The binder covered a surface of the target, a nuclear transport factor 2 family protein from Mucilaginibacter, where strands met helices and loops. Aromatic and aliphatic side chains lay there among polar and charged ones.

Target sequence: MKNLKVLLTMLLIVAGSLAKANNNDDDYKLTKAYASNIYIEAVTLGKLEGFESILDKDAKFCILMGNNKRVATYSKAEMLEYMQANLKGLKQLCTTSSAVVEENGQMSVLKVEMKYGDFTRTNYVTFADTGKGWKITNVCSVYK

Starting binder, a 63-residue minibinder: MSKLEELEELAKKAKEAPEYYFLLIEFFLMAKKGGGNKKDIKKFKKKAKKVREAVLKKQAKEE

Predicted starting complex, target first:
Amino acid sequence: MKNLKVLLTMLLIVAGSLAKANNNDDDYKLTKAYASNIYIEAVTLGKLEGFESILDKDAKFCILMGNNKRVATYSKAEMLEYMQANLKGLKQLCTTSSAVVEENGQMSVLKVEMKYGDFTRTNYVTFADTGKGWKITNVCSVYK
Amino acid sequence: MSKLEELEELAKKAKEAPEYYFLLIEFFLMAKKGGGNKKDIKKFKKKAKKVREAVLKKQAKEE
Repeated sequence: MKNLKVLLTMLLIVAGSLAKANNNDDDYKLTKAYASNIYIEAVTLGKLEGFESILDKDAKFCILMGNNKRVATYSKAEMLEYMQANLKGLKQLCTTSSAVVEENGQMSVLKVEMKYGDFTRTNYVTFADTGKGWKITNVCSVYK
Repeated sequence: MSKLEELEELAKKAKEAPEYYFLLIEFFLMAKKGGGNKKDIKKFKKKAKKVREAVLKKQAKEE
């Protein structure tokens, strides 16, 4: 493996695949590891397959331009439209890292940093264990 | 500087440095939600599409 970020991403994919070997084909798609991987692939590589399925029905997205004190909130539908129209197929020229920053048995927050040369986009991704598997309930993204 | 002028400056940067494309689109979405002029938003959509195409071509060339 070339670096820790690639290793962590591949480890999540492998872990999900191994769990699937002993269960029906869709059980691994209910895990937080799956939702985390799909999110990271969507925002870093523009790979949108499965992205809608990891979002809660009422998922919300908040974007903060900290230096300008500007805030925008986007619905699930608005974010899906934005991703499809503007980010699909676009690989981001950034260094990506992730870490769990909060966790209990019912929810988790993953911090995903996308470091570009002159700025950083940091995403705080909140997951909840719903009746339909682990789903993203909200994302707060901050530019610095 | 107006919000449209800021978007045009970011569009110029994004053609030369594709890492700014993400920031360009975020500013566009914030301007759109702020109730900007419909004609200006339509003109900007055309520019954003051309920038996206240029970024994709550069990205494919660099692998």

All structures and outcomes here were computed, and none was measured in an assay. Each mutant was made from, and compared with, the best design up to that point, called the current lead.

## Mutant 1

Y21->D replaced a tyrosine in the binder's second helix. The starting design could not be placed reliably on the target, so Y21 had no known partners. Introducing the swap lowered the predicted affinity. The mutant could not be placed either, leaving no contacts to explain the loss.

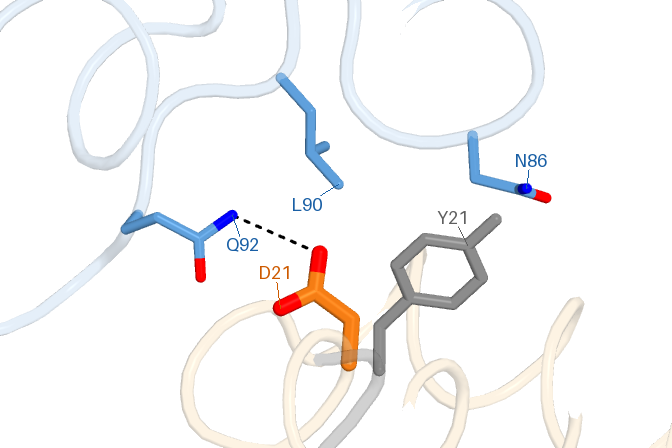
Y21->D near target N86, L90 and Q92, with the old side chain in gray, the new one in orange and target residues in blue. Dashes in these pictures mark polar contacts in a single prediction; only those that persist from model to model count as bonds in the text.

## Mutant 2

L29->F/G34->E changed two more residues of the second helix, neither with assignable contacts. The mutant was predicted to bind better and became the current lead. It adopted a defined pose, with F29 against target Y74 and Y82 and E34 grazing target R70. An aromatic ring plausibly suited the tyrosines, and glutamate favors a helix more than glycine does, but neither swap was tested alone.

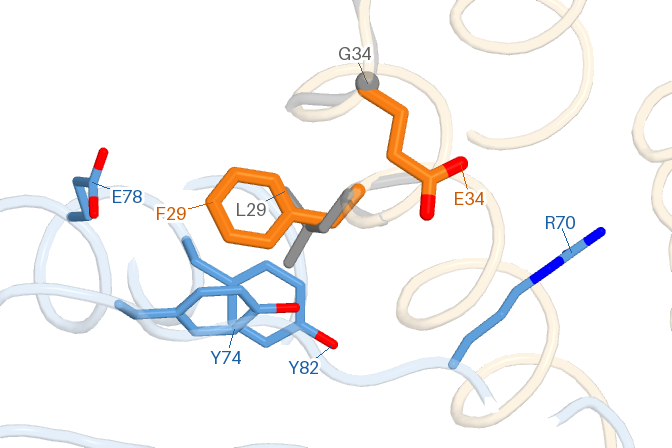
L29->F/G34->E with target R70, Y74, E78 and Y82.

## Mutant 3

F22->Y added a hydroxyl to a binder ring that lay against target L87, Q92, M114 and R121. Binding was expected to stay about level, and the current lead was kept. Y22 hydrogen-bonded to R121 and traded M114 for target Y143, while binder M30 lost target V71. The gains and losses may have canceled.

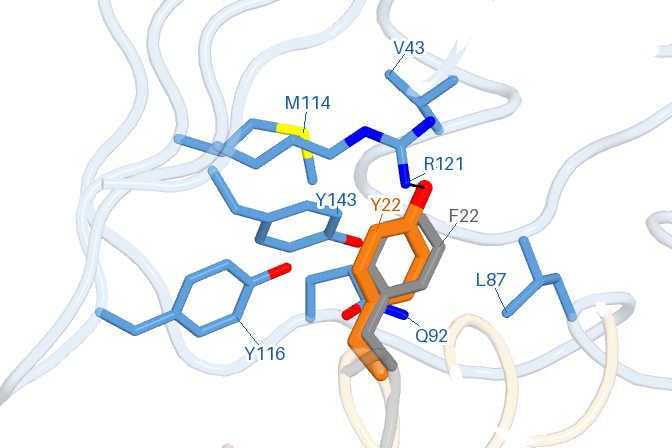
F22->Y among target L87, Q92, M114, R121 and Y143.

## Mutant 4

M30->K altered a second-helix methionine that rested on target I63, M65, R70, V71 and A72. The modelled affinity slipped, and no reliable pose remained. Lysine probably fitted poorly because it brought a positive charge into a largely nonpolar patch, close to an arginine.

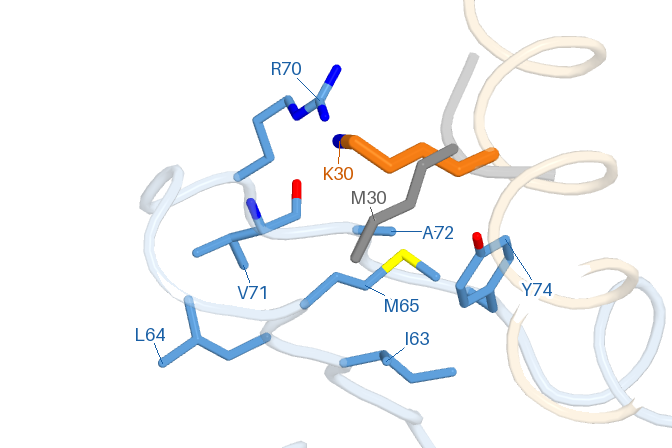
M30->K with target I63, M65, R70, V71 and A72.

## Mutant 5

E6->L/Q59->R changed the binder's first and third helices. E6 had formed a salt bridge with target R70, while Q59 had leaned on target K91 and hydrogen-bonded to its backbone. The mutant was predicted to bind less avidly than the current lead, and its placement became uncertain. Losing the salt bridge or setting arginine beside a lysine could each have contributed.

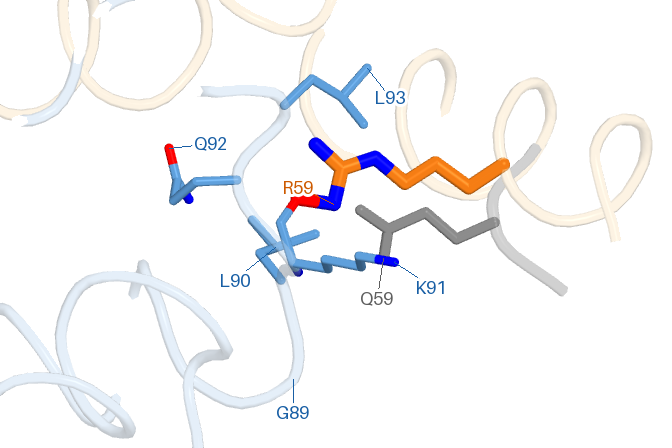
Q59->R beside target L90, K91, Q92 and L93.

## Mutant 6

F22->Y/R52->V paired the earlier tyrosine swap with a change in the third helix. Binder F22 had touched target L87, Q92, M114 and R121, and R52 had lain against target N86, hydrogen-bonding to the backbone there and at K88. The pair likely made a looser binder, for which no dependable pose was found. Because F22->Y alone had been neutral, suspicion fell on valine, which lacks arginine's reach and side-chain hydrogen-bond donors.

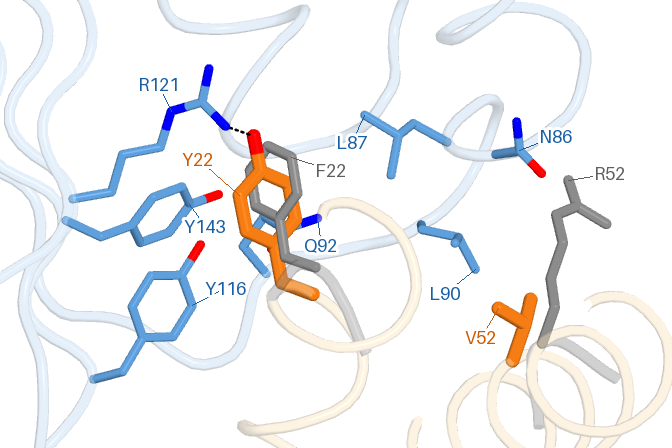
F22->Y/R52->V with target N86, L87, L90, Q92 and R121.

## Mutant 7

E6->I removed the binder glutamate that paired with target R70. The swap left the predicted affinity about unchanged and was not carried forward. I6 touched target N68, while binder F22 shifted from target M114 and R121 toward L90 and L93. The salt bridge thus seemed dispensable, which suggested that Q59->R had caused the loss in mutant 5, although leucine and isoleucine need not behave alike.

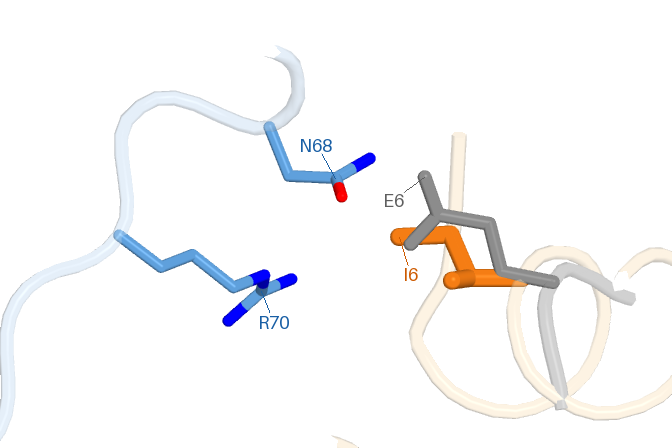
E6->I near target N68 and R70.

## Mutant 8

R52->W/Q59->W replaced two third-helix residues that had hydrogen-bonded to the target backbone, R52 at N86 and K88, and Q59 at K91. The mutant was computed to be worse than the current lead and could not be positioned with confidence. Bulky, rigid rings may have been unable to reproduce those bonds, but the share of each swap was unknown.

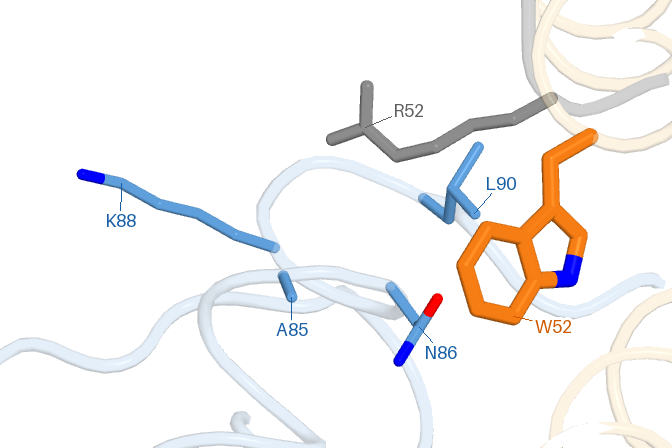
R52->W, with the mutant laid onto the earlier design's pose, near target A85, N86, K88 and L90.

## Mutant 9

E26->D shortened an acidic side chain in the second helix. E26 had touched target I63 and Y143, hydrogen-bonded to Y82 and formed a salt bridge with R121. Binding was expected to increase, and this mutant became the current lead. D26 kept those interactions and added a hydrogen bond to Y143 and a backbone-mediated one with Y82, while binder E34 gained a salt bridge with target R70. The shorter side chain probably held its carboxylate in a better position among the tyrosines and the arginine.

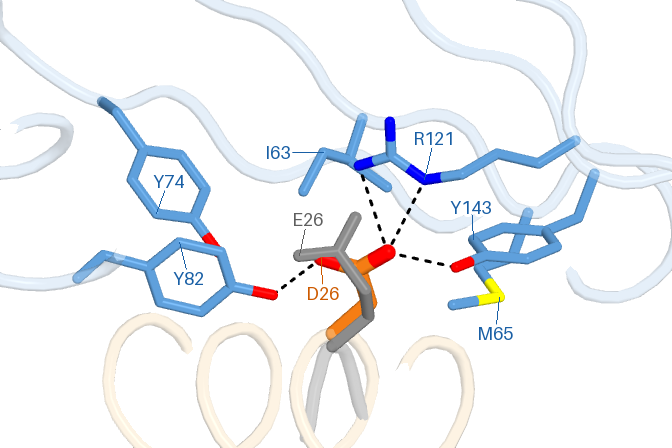
E26->D among target I63, Y82, R121 and Y143.

## Mutant 10

Q59->N shortened the binder amide that touched target K91 and bonded to its backbone. The predicted affinity climbed steeply, making this mutant the current lead. N59 made the same contacts as glutamine, so these did not explain the size of the gain. Elsewhere, binder E19 and V55 gained target L93 and binder I25 gained L87, while a few contacts disappeared, including the salt bridge from binder E34 to target R70. The shorter amide may have let the binder settle closer to those leucines.

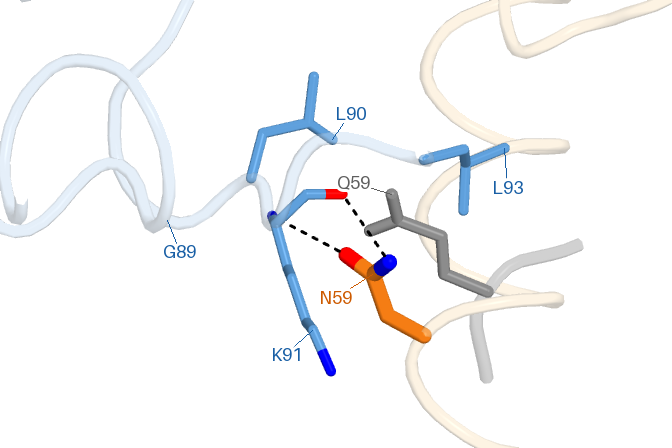
Q59->N beside target G89, L90, K91 and L93.

## Mutant 11

S2->T added a methyl group in the binder's N-terminal loop, where serine had no lasting contact with the target. The mutant was predicted to bind less avidly than the current lead. T2 also stayed clear of the target, and although binder K3 now rested on target R70, the contacts gave no clear reason for the decline.

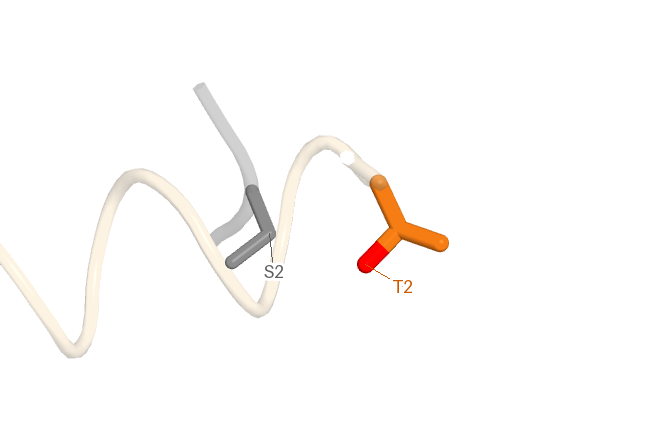
S2->T, with the old binder laid onto the new pose and no target residue close enough to be drawn.

## Mutant 12

F22->H/I25->T made two second-helix positions more polar. F22 had touched target L87, Q92, M114 and R121, and I25 had lain against target Y82, N86 and L87, with a backbone hydrogen bond to Y82. The pair likely loosened binding. H22 gained hydrogen bonds with target Y116, R121 and Y143, but T25 no longer reached L87, and binder E19 and V55 lost target L93. The new bonds apparently did not repay the lost nonpolar contact, though neither swap could be blamed individually.

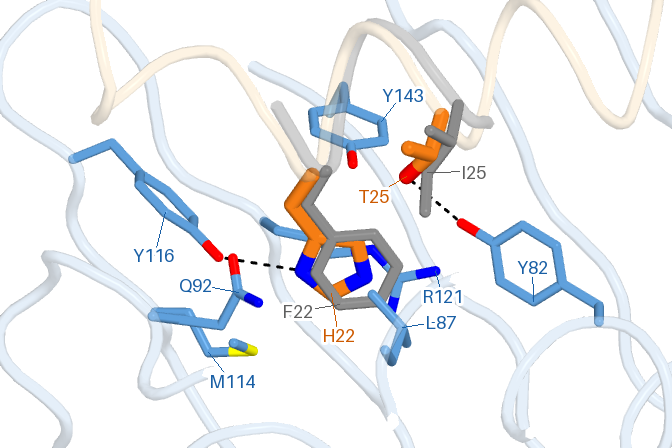
F22->H/I25->T with target Y82, L87, Y116, R121 and Y143.

## Mutant 13

F22->M/I25->E changed the same two binder residues, which met at target L87. Introducing these swaps lowered the computed affinity. M22 retained the phenylalanine's partners and added a backbone hydrogen bond with target Y143, whereas E25 lost L87. Binder V55 also left target L90 and L93, and binder R52 lost its bond to target K88. As in mutant 12, a polar residue at 25 coincided with thinner leucine contacts, a plausible but unisolated cause.

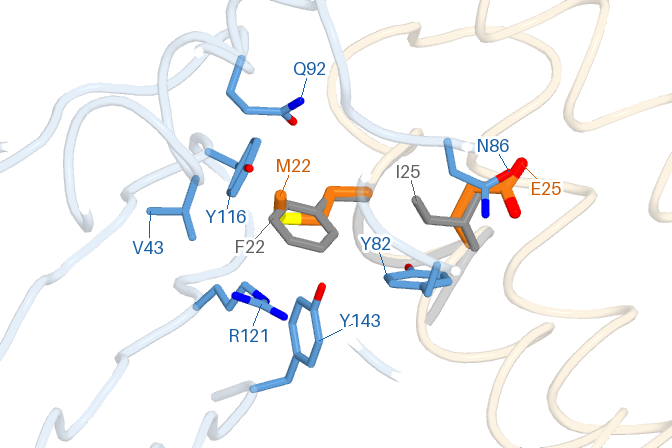
F22->M/I25->E with target Y82, N86, Q92, R121 and Y143.

## Mutant 14

Y21->R revisited the binder tyrosine, which in the current lead rested on target L90 and hydrogen-bonded to the backbone of N86. The mutant was predicted to bind far worse and had no trustworthy pose. Since aspartate had also fared poorly here, the position probably called for an uncharged ring that could both cover the leucine and offer a hydroxyl.

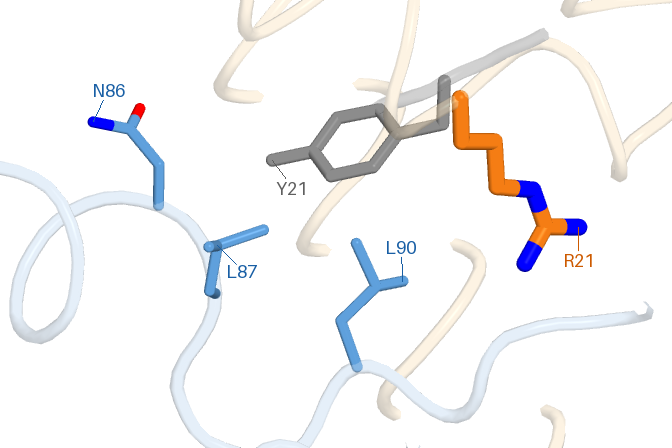
Y21->R near target N86, L87 and L90.

## Mutant 15

K3->M removed a charge from the first helix, where the lysine only brushed target R70. Binding was expected to stay about level, and the current lead was retained. M3 lay against R70, while binder F22 lost target M114 and R121 and gained L90. Any benefit at this peripheral position may have been offset by the shift at F22.

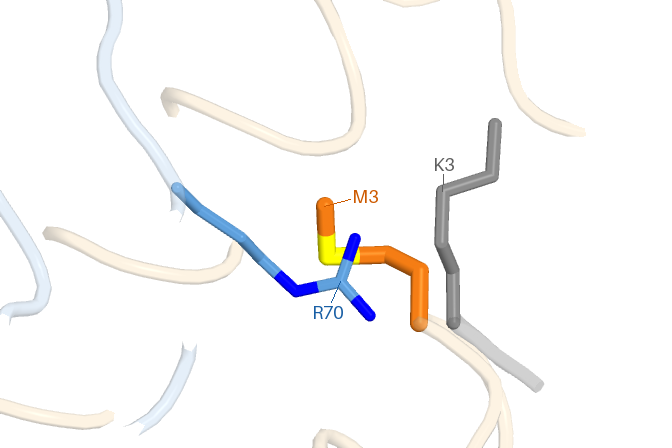
K3->M beside target R70.

## Mutant 16

E19->I replaced a second-helix glutamate that touched target L93. The modelled affinity slipped. I19 still touched L93, but binder V55 lost that contact, and binder K3 came close to the like charge of target R70. These indirect changes may have accounted for the decline.

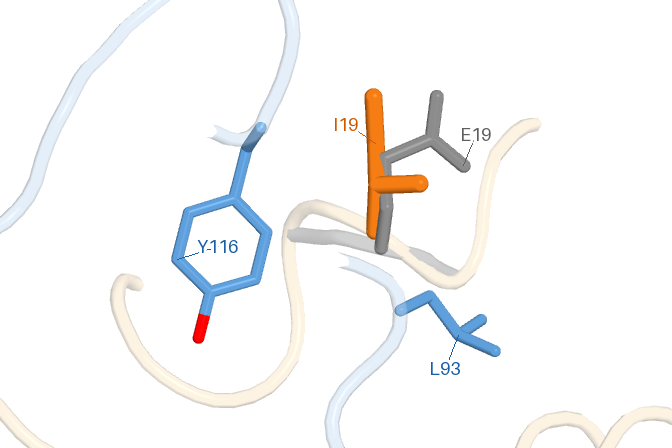
E19->I near target L93 and Y116.

## Final design and target preferences

The best design was mutant 10, carrying E26->D/L29->F/G34->E/Q59->N. It was predicted to bind far better than the start, with a confidently modelled interface.

Final sequence: MSKLEELEELAKKAKEAPEYYFLLIDFFFMAKKEGGNKKDIKKFKKKAKKVREAVLKKNAKEE

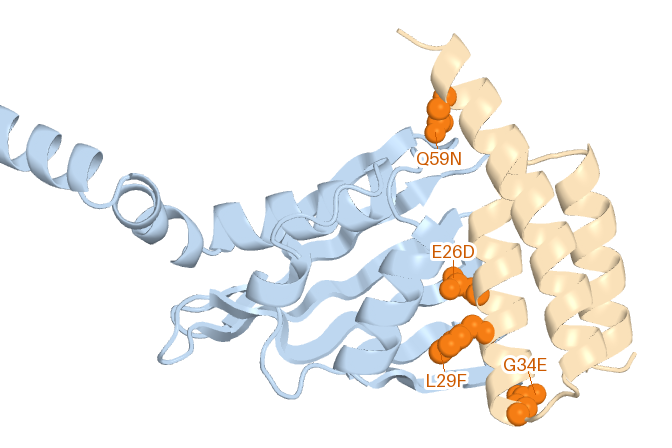
The whole final complex, with the target in pale blue, the binder in pale orange and side chains that differ from the start as orange spheres.

The predictions favored a largely nonpolar second helix with a well-placed acid. On the binder, this meant tyrosine at 21 against target L90, phenylalanine or tyrosine at 22 by target L87 and R121, and methionine at 30 on the strand patch around target M65 and V71. Aspartate was preferred over glutamate at 26, among target Y82, R121 and Y143. Isoleucine at 25 against target L87 and phenylalanine at 29 against target Y74 and Y82 also appeared suitable, on evidence from paired swaps only.

In the third helix, the predictions favored side chains that bonded to the target's loop backbone: arginine at 52 for K88 and, most clearly, asparagine at 59 for K91. Salt bridges to target R70 seemed optional. The predictions argued against either charge at binder position 21, lysine at 30 and isoleucine at 19, and more tentatively against polar residues at 25, valine or tryptophan at 52, and arginine or tryptophan at 59.